# Redesigning an antibody Fv against an acyl carrier protein

The target is an acyl carrier protein from uncultured Draconibacterium sp.: MTTTEQTQKIRDFLINHIGSDKFSDKEDLFKQGLVNSLFAMELVNFIETEFGFEISNEDLKLDNFRSVDALNTLVLKNKN

The starting Fv, numbered sequentially along each chain: VH: QVQLVESGPGLVQPSQSLSITCTVSGFSLTSSYVHWVRQSPGKGLEWLGVILSGGGTAYNAAFISRLSITKDNSKSQVFFKMNSLQPNDTAVYYCDRTTFSFEDFEYWGQGTLVTVSA VL: DVLMTQSPLSLPVSLGDQASISCRSSQTLLDSDEDAFLEWYLQKPGQSPKLLIYKVSNRAYGVPDRFSGSGSGTDFTLKISRVEAEDLGVYYCFQTDLYSFTFGGGTKLEIK

Computed backbone of the complex, before any changes:
Amino acid sequence: MTTTEQTQKIRDFLINHIGSDKFSDKEDLFKQGLVNSLFAMELVNFIETEFGFEISNEDLKLDNFRSVDALNTLVLKNKN
Amino acid sequence: QVQLVESGPGLVQPSQSLSITCTVSGFSLTSSYVHWVRQSPGKGLEWLGVILSGGGTAYNAAFISRLSITKDNSKSQVFFKMNSLQPNDTAVYYCDRTTFSFEDFEYWGQGTLVTVSA
Amino acid sequence: DVLMTQSPLSLPVSLGDQASISCRSSQTLLDSDEDAFLEWYLQKPGQSPKLLIYKVSNRAYGVPDRFSGSGSGTDFTLKISRVEAEDLGVYYCFQTDLYSFTFGGGTKLEIK
């Protein structure tokens, strides 16, 4: 799976849940008020299911879920 | 006119299970989160758990061994089940709707009193 | 688990007074320079709780500007600049994190 395909899967999940595509890949979704901490739990399930790995306890922190770019980095870290 | 209504048994005997149904209207369970919270004179408000829009759940660690939250999206119902009740589980039980965004209003049911006989 | 401790347990006031309610967490709620997911609720007698403040300092829709939240780390404060009769009730702080959700014990705001 290419990085472009990976990024688009993440964007599509966020767009479908939030109902808007008006955010950049760098934007902090929690600081912008687009999502709250409960949504982070739905993100954990999405990432694990979609990309086929278990997120470590060390990586279960909000910093890893704040943006499309952060989520991409988390996925790339665990693909290899 | 968002509304949540808790329907429960009122009185429960010690060691029995508690089942409460939260019936919702004015919103879809596929786009909302439903929390369960109870309130007692001795402990105030206690968060018990949540069911998310996709059906994922999270539970308060003190209750995880005896609590189950499920839902039926087509019936607009959320089901709360707690096993092994004791007298200190006497409380008003609420269901409470939130979403992924703080810009959406949070709505609570009026609560249902559950008494566990001594 | 994160424990949330509120003080005082009861806060008697006269109408028009400033009120200050404290909430302390057993652990730091921020990892870096981000706002905590720390909320304040008011429960009036005979009513369900109502959200006042989210993310430490953001007023929920329709909440008057006499309510303000502040704090960081383990120490958080709700202030009411001029108490009105409709402000009376029990105030709860509430923290959320990944899989951890905890109410404080409550502070009753009441008339002297």
């Amino acid at each position: 799976m290419t990085t472009t395909e990976q990024t688009q899967k993440i964007r599509d999940f966020l767009i479908n849940h939030i109902g808007s595509d008006k955010f950049s890949d760098k934007e902090d979704l929690f600081k912008q008020g687009l999502v709250n901490s409960l949504f982070a739990m739905e993100l954990v399930n999405f990432i694990e299911t979609e990309f086929g790995f278990e997120i470590s306890n060390e990586d279960l922190k909000l910093d890893n879920f704040r943006s499309v770019d952060a989520l991409n980095t988390l996925v790339l870290k665990n693909k290899n | 006119q968002v509304q949540l209504v808790e329907s429960g048994p009122g009185l429960v005997q010690p060691s029995q299970s508690l089942s409460i149904t939260c019936t919702v209207s004015g919103f879809s369970l596929t786009s909302s989160y439903v929390h369960w919270v109870r309130q007692s004179p001795g402990k105030g408000l206690e968060w018990l758990g949540v069911i998310l829009s996709g059906g994922g759940t999270a539970y308060n660690a003190a209750f995880i061994s005896r609590l189950s939250i499920t839902k039926d999206n087509s019936k607009s119902q959320v089901f709360f089940k707690m096993n092994s009740l004791q007298p200190n589980d006497t409380a008003v039980y609420y269901c409470d709707r939130t979403t992924f965004s703080f810009e959406d209003f949070e709505y609570w049911g009026q609560g249902t009193l559950v008494t566990v006989s001594a | 688990d994160v424990l949330m401790t509120q003080s005082p347990l009861s806060l008697p006031v006269s109408l028009g007074d400033q009120a200050s309610i404290s909430c302390r967490s057993s652990q730091t709620l921020l990892d870096s320079d981000e706002d905590a997911f720390l909320e304040w609720y008011l429960q009036k007698p005979g009513q369900s709780p109502k959200l006042l403040i989210y993310k430490v300092s953001n007023r929920a829709y329709g909440v008057p500007d006499r309510f303000s939240g502040s704090g960081s780390g383990t120490d958080f404060t709700l202030k009411i600049s001029r108490v009105e009769a409709e402000d009376l009730g029990v105030y709860y702080c509430f923290q959320t994190d990944l899989y951890s959700f905890t109410f404080g014990g409550g502070t009753k705001l009441e008339i002297k």

Every structure and binding outcome here comes from computation rather than experiment.

## 1. VH F100N+F102D

Modeling suggests that VH F100N+F102D raises affinity, and the pair becomes the baseline. Both CDR-H3 positions start as phenylalanines. VH Asn100 gives up contact with the target's Ile18 and Val35, keeps Phe39 and the backbone pairing with Asn36, and hydrogen-bonds to the His17 backbone. VH Asp102 adds a hydrogen bond to Asn36. This patch seems to suit polar partners, though neither replacement can be credited alone.

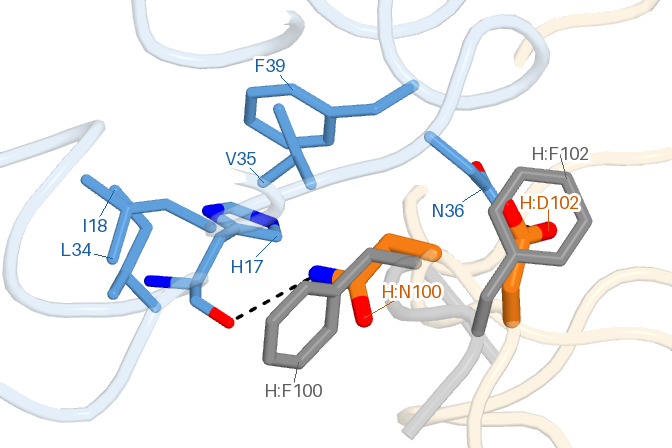
VH F100N+F102D near His17, Asn36 and Phe39, with old side chains in gray, new ones in orange and target residues in blue. Each close-up shows one of several predicted models, with close polar atoms joined by dashes; a bond that most other predictions lack is treated as absent in the text.

## 2. VH S101H

After VH S101H, predicted affinity is about the same, so the baseline stays. Serine only grazes the target's Asn36, and histidine merely extends that light touch to Gly33 and Leu34.

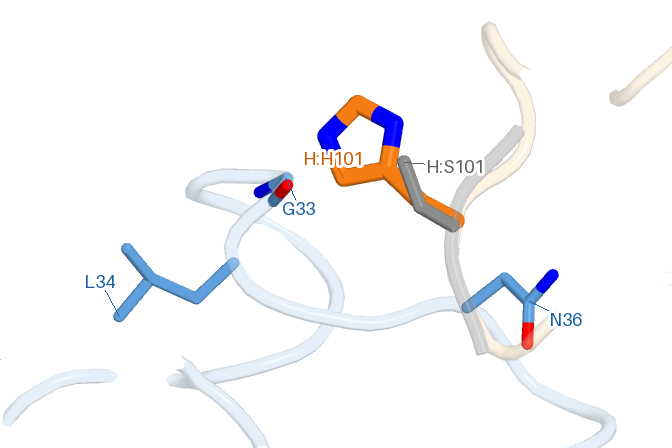
VH S101H beside the target's Gly33, Leu34 and Asn36.

## 3. VH N100P

For VH N100P, computed binding deteriorates sharply. Asparagine links this CDR-H3 position to the target's His17, Asn36 and Phe39. Proline lacks a polar side chain and constrains the loop, but the complex is too uncertain to show which contacts suffer.

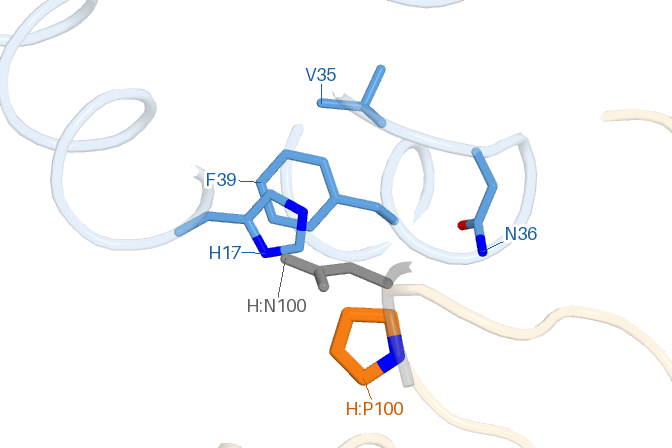
VH N100P with the target's His17, Asn36 and Phe39.

## 4. VH L52P

With VH L52P, the binder's predicted hold loosens greatly. The CDR-H2 leucine rests against the target's Met41 and Glu42. No reliable binding geometry emerges with proline, which may shorten that reach or distort the loop.

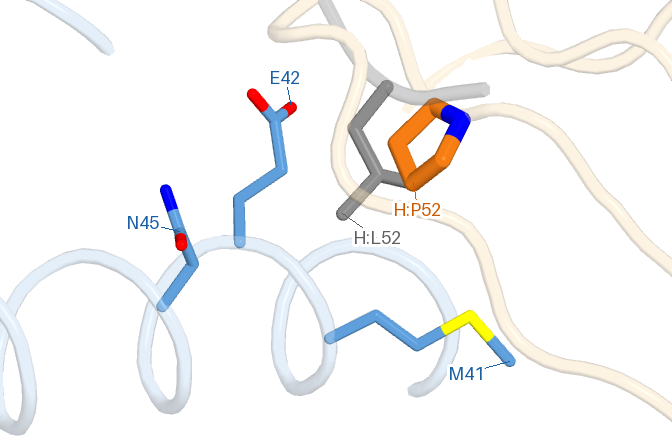
VH L52P near the target's Met41, Glu42 and Asn45.

## 5. VH Y33L + VL D35T

Modeling points to a large loss of affinity upon VH Y33L + VL D35T. In CDR-H1, VH Tyr33 lies against the target's Leu38 and Phe39 and hydrogen-bonds to Glu42. In CDR-L1, VL Asp35 forms a salt bridge with the target's Arg66. Leucine has no hydroxyl and threonine no charge, but the variant cannot be placed reliably, and either could be responsible.

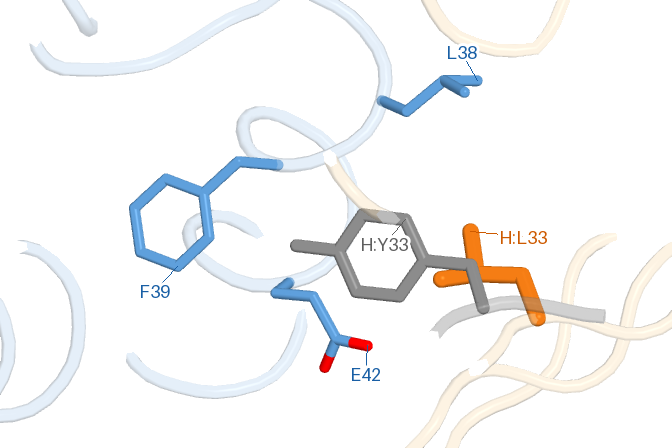
VH Y33L beside the target's Leu38, Phe39 and Glu42.

## 6. VH Y33R

After VH Y33R alone, expected affinity is far lower. Arginine could in principle pair with the target's Glu42, yet no dependable complex appears. Tyrosine probably fits because it offers both a ring for Leu38 and Phe39 and a hydroxyl for Glu42.

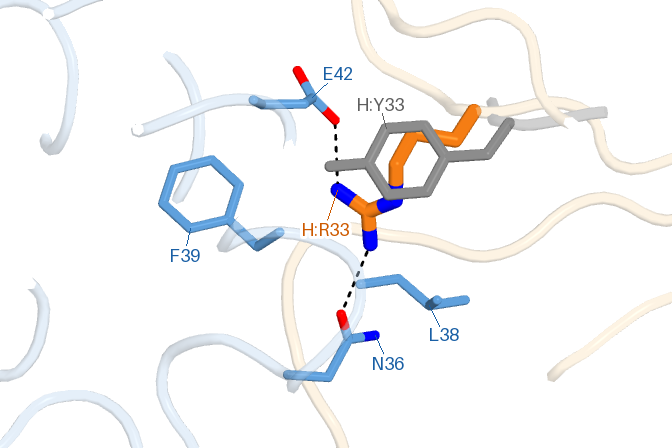
VH Y33R with the target's Leu38, Phe39 and Glu42.

## 7. VL F101Y

For VL F101Y, modeled binding falls far below the baseline. Both rings at this CDR-L3 position touch the target's Leu38 and Met41. However, VL Tyr99 loses Met41, and VL Glu34 loses its salt bridge to the target's Lys31. The added hydroxyl may crowd a nonpolar site and shift the fit.

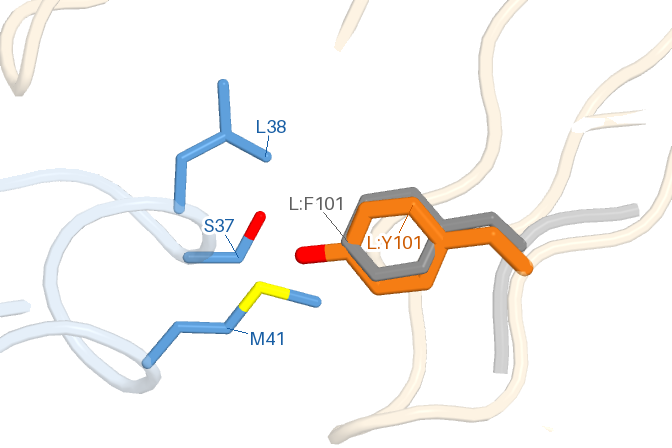
VL F101Y near the target's Ser37, Leu38 and Met41.

## 8. VH T99I

With VH T99I, the computed grip weakens markedly. This CDR-H3 residue bonds to the target's Asn36 through its backbone, and still does as isoleucine. Some contacts appear elsewhere, but the VH Asp102 hydrogen bond to Asn36 and the VL Glu34 salt bridge disappear. Threonine may help shape the loop.

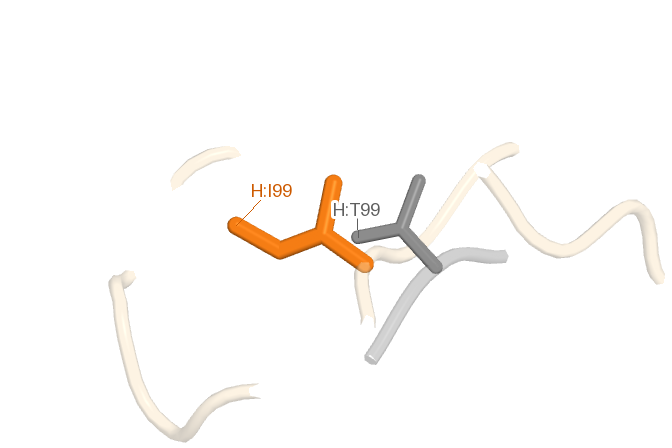
VH T99I, with no target residue close enough to be drawn.

## 9. VH G54D

Modeling suggests that VH G54D gains affinity, making it the new baseline. The CDR-H2 glycine bonds to the target's Glu42 through its backbone, whereas aspartate hydrogen-bonds to the target's Asn45. That new bond apparently outweighs both the like charge beside Glu42 and the loss of the VH Ser53 bond to it.

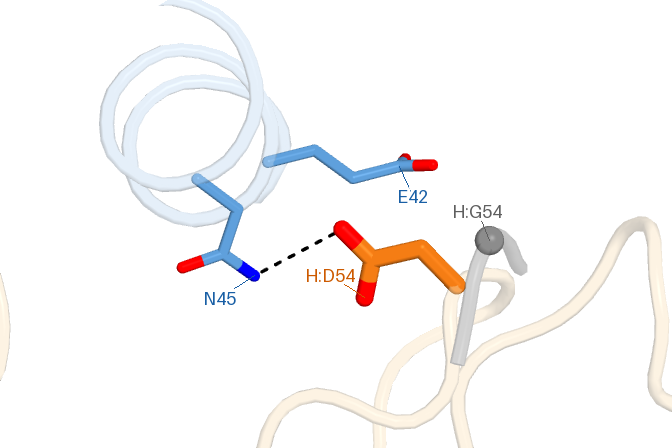
VH G54D with the target's Glu42 and Asn45.

## 10. VL Y99F

After VL Y99F, predicted affinity is much lower. The CDR-L3 tyrosine sits against the target's Met41, Val44 and Leu60, and phenylalanine also reaches Ala40, Lys61, Leu62 and Phe65. Meanwhile, hydrogen bonds vanish from VH Asp54 to the target's Asn45 and from VL Lys55 to its Phe30 backbone, and VL Leu98 leaves Met41. Broader local contact may come at the expense of the overall fit.

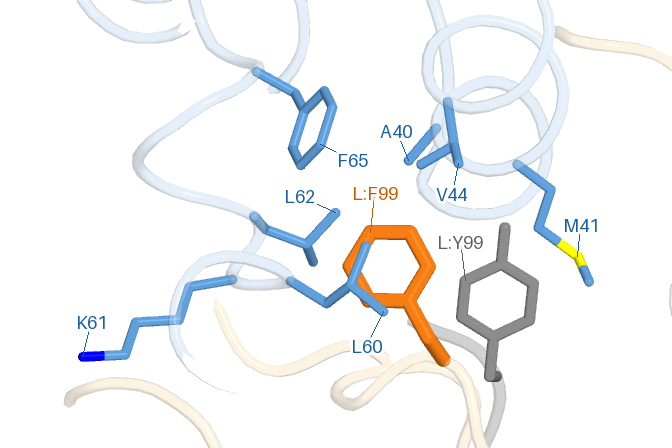
VL Y99F among the target's Met41, Val44, Leu60 and Phe65.

## 11. VL D97G+Y99F

For VL D97G+Y99F, computed binding deteriorates. VL Asp97 only brushes the target's Leu62, and glycine makes no lasting contact. VL Phe99 meets the target's Val44, Leu60 and Phe65 but not Met41, while VL Leu98 loses Met41 and Val44. The drop is smaller than with Y99F alone, so glycine may partly accommodate the ring.

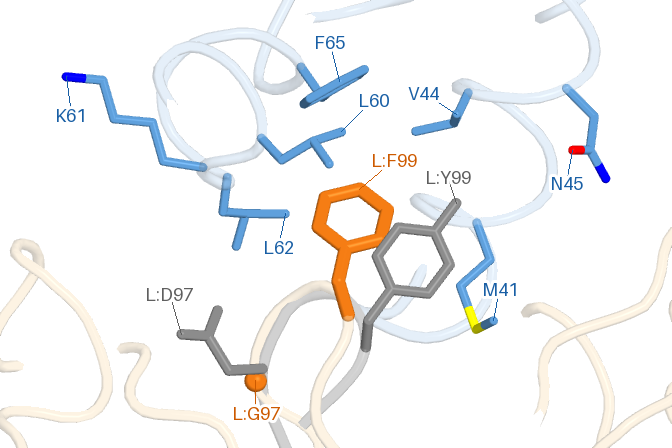
VL D97G+Y99F near the target's Met41, Val44, Leu60 and Leu62.

## 12. VH A58Y

With VH A58Y, the modeled hold loosens considerably. The CDR-H2 alanine hardly reaches the target's Met41, while tyrosine presses against it and bonds to its backbone. But VL Tyr99 loses Met41 and Val44, and VL Leu98 loses Val44, suggesting that the bulky ring displaces CDR-L3.

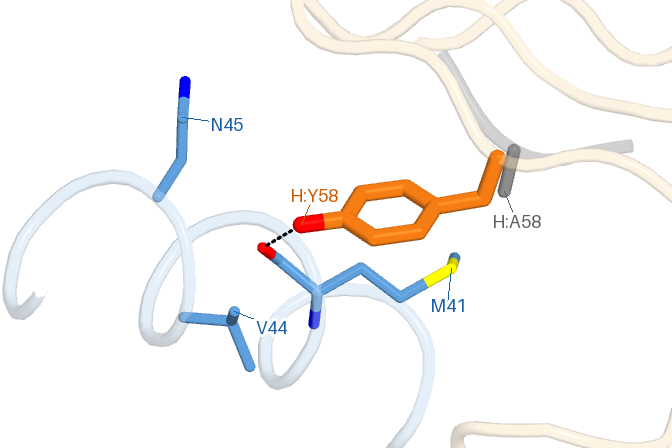
VH A58Y beside the target's Met41, Val44 and Asn45.

## 13. VL F101L

Modeling indicates higher affinity upon VL F101L, which joins the baseline. Phenylalanine contacts the target's Leu38 and Met41, whereas leucine just skims Leu38. VH Asp102 settles against the target's Asn36, and VH Val50 leaves Met41. The contacts do not readily explain the gain, but together with the tyrosine result it suggests that space here is tight.

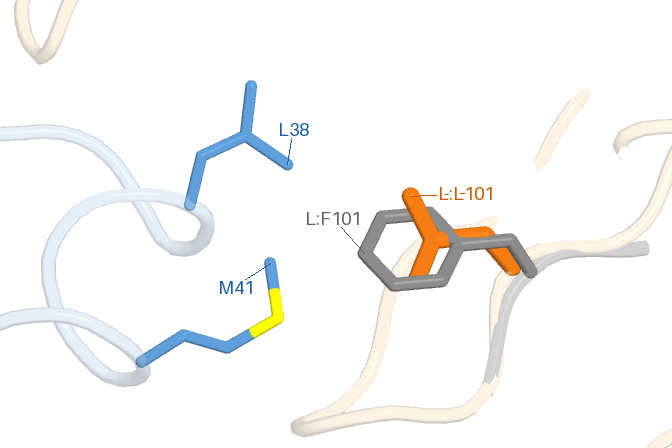
VL F101L with the target's Leu38 and Met41.

## 14. VH D102P + VL T96G

After VH D102P + VL T96G, expected affinity is far lower. VH Pro102 touches the target's Gly33, Val35 and Asn36 but lacks aspartate's hydrogen bond to Asn36. In CDR-L3, VL Gly96 bonds to the target's Ser37 through its backbone, with threonine's hydroxyl gone. Losing either polar side chain could explain the decline.

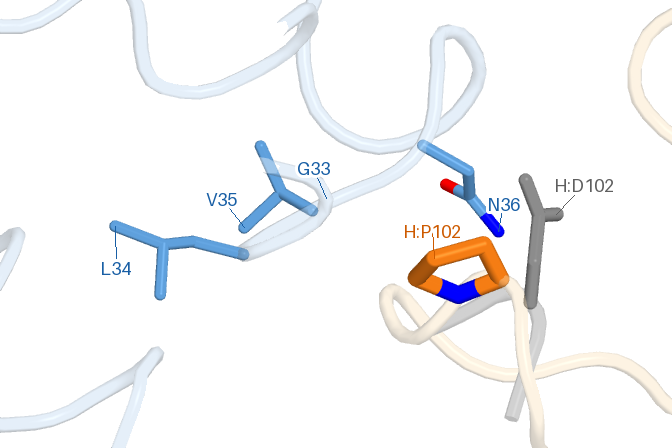
VH D102P near the target's Gly33, Val35 and Asn36.

## 15. VH N100P

For VH N100P, now on a baseline carrying VH G54D and VL F101L, predicted binding again deteriorates sharply. This time proline retains backbone bonding to the target's Asn36 and contact with Phe39. The bond to the His17 backbone is gone, and VH Asp102 loses Asn36, so asparagine probably supports the surrounding polar network.

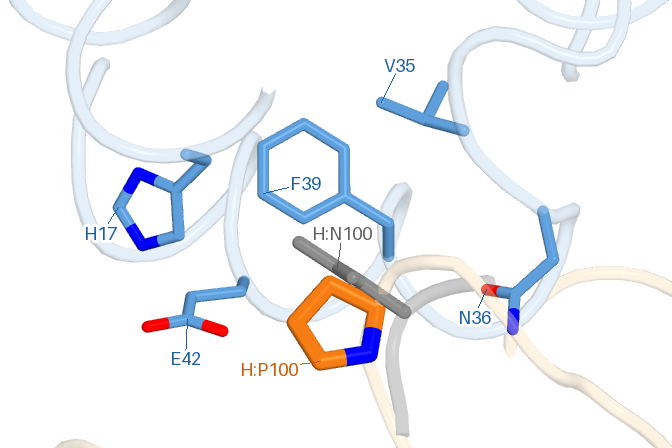
VH N100P with the target's His17, Asn36 and Phe39.

## 16. VH S101G

With VH S101G, the computed hold slackens greatly. Like serine, glycine only grazes the target's Asn36. Its neighbors suffer instead: VH Thr99 and Asn100 lose their backbone bonds to Asn36, and Asn100 loses its bond to the target's His17. Since histidine is tolerated here, glycine's flexibility is a likely cause.

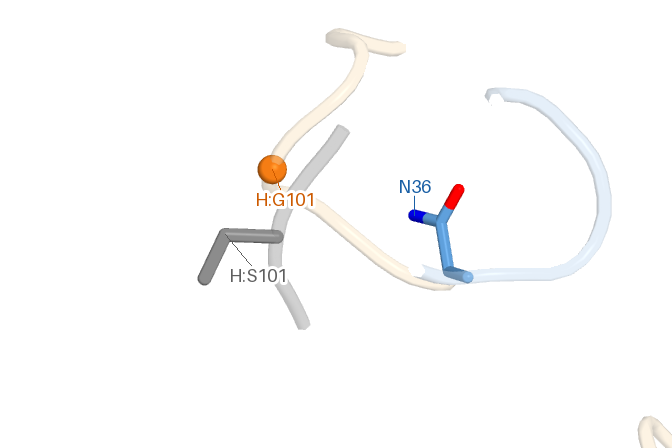
VH S101G beside the target's Asn36.

## 17. VH L52I+S53Y

Modeling suggests that VH L52I+S53Y loses much affinity. VH Ile52 keeps leucine's contacts with the target's Met41 and Glu42, and VH Tyr53 leans on Glu42, which serine scarcely reaches. Farther away, VH Thr98 loses the target's Leu38 and VH Asn100 its bond to His17. The reshaped CDR-H2 may shift the binder, though the two effects cannot be separated.

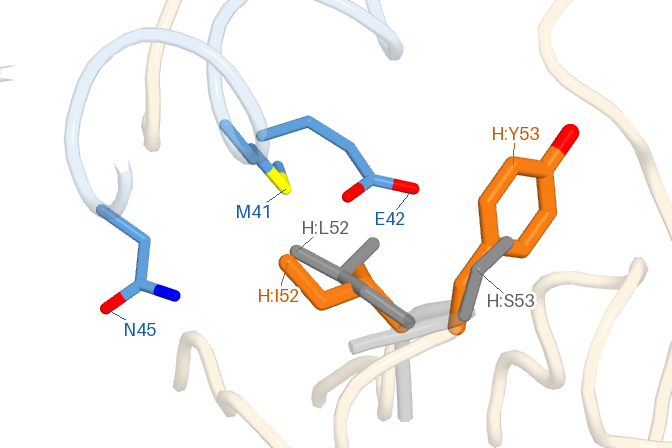
VH L52I+S53Y near the target's Met41, Glu42 and Asn45.

## 18. VL Y99E

After VL Y99E, predicted affinity is lower, and the baseline stands. Tyrosine covers the target's Met41, Val44 and Leu60, while glutamate makes only glancing contact with Asn57 and Leu60. A charged side chain seems poorly suited to this hydrophobic patch.

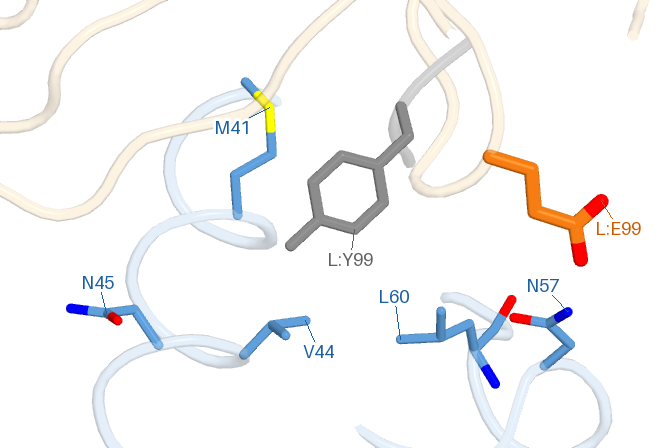
VL Y99E with the target's Met41, Val44, Asn57 and Leu60.

## The best design and what the target wants

The best design carries VH G54D+F100N+F102D and VL F101L. Its modeled interface is confident, and it is predicted to bind far better than the starting Fv.

Its sequence: VH: QVQLVESGPGLVQPSQSLSITCTVSGFSLTSSYVHWVRQSPGKGLEWLGVILSDGGTAYNAAFISRLSITKDNSKSQVFFKMNSLQPNDTAVYYCDRTTNSDEDFEYWGQGTLVTVSA VL: DVLMTQSPLSLPVSLGDQASISCRSSQTLLDSDEDAFLEWYLQKPGQSPKLLIYKVSNRAYGVPDRFSGSGSGTDFTLKISRVEAEDLGVYYCFQTDLYSLTFGGGTKLEIK

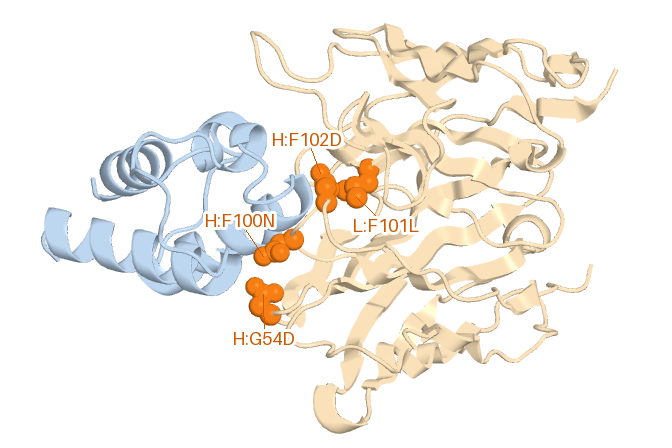
The final complex, with the target in pale blue, the binder in pale orange and side chains that differ from the start as orange spheres.

Around the target's Asn36 and His17, the predictions favor a polar CDR-H3: VH Thr99, Asn100 and Asp102, with serine or histidine at VH 101. Nearby, VL Thr96 bonds to the target's Ser37, VL Lys55 bonds to its Phe30 backbone, and VL Phe37 lies against Phe30 and Leu62.

Along the target helix from Leu38 to Asn45, they favor nonpolar contact edged with hydrogen bonds. VH Tyr33 spans Leu38 and Glu42, VH His35 and Thr98 meet Leu38, VH Leu52 covers Met41, and VH Asp54 reaches Asn45. VL Leu98 and Tyr99 occupy the target's Met41, Val44 and Leu60 patch, where tyrosine beats both phenylalanine and glutamate. At VL 101, leucine does better than either aromatic ring tried.

The predictions argue against proline at VH 52 or 100, arginine at VH 33, isoleucine at VH 99, glycine at VH 101 and a large ring at VH 58. Extra contact at one position often accompanies weaker computed binding when established contacts elsewhere are lost.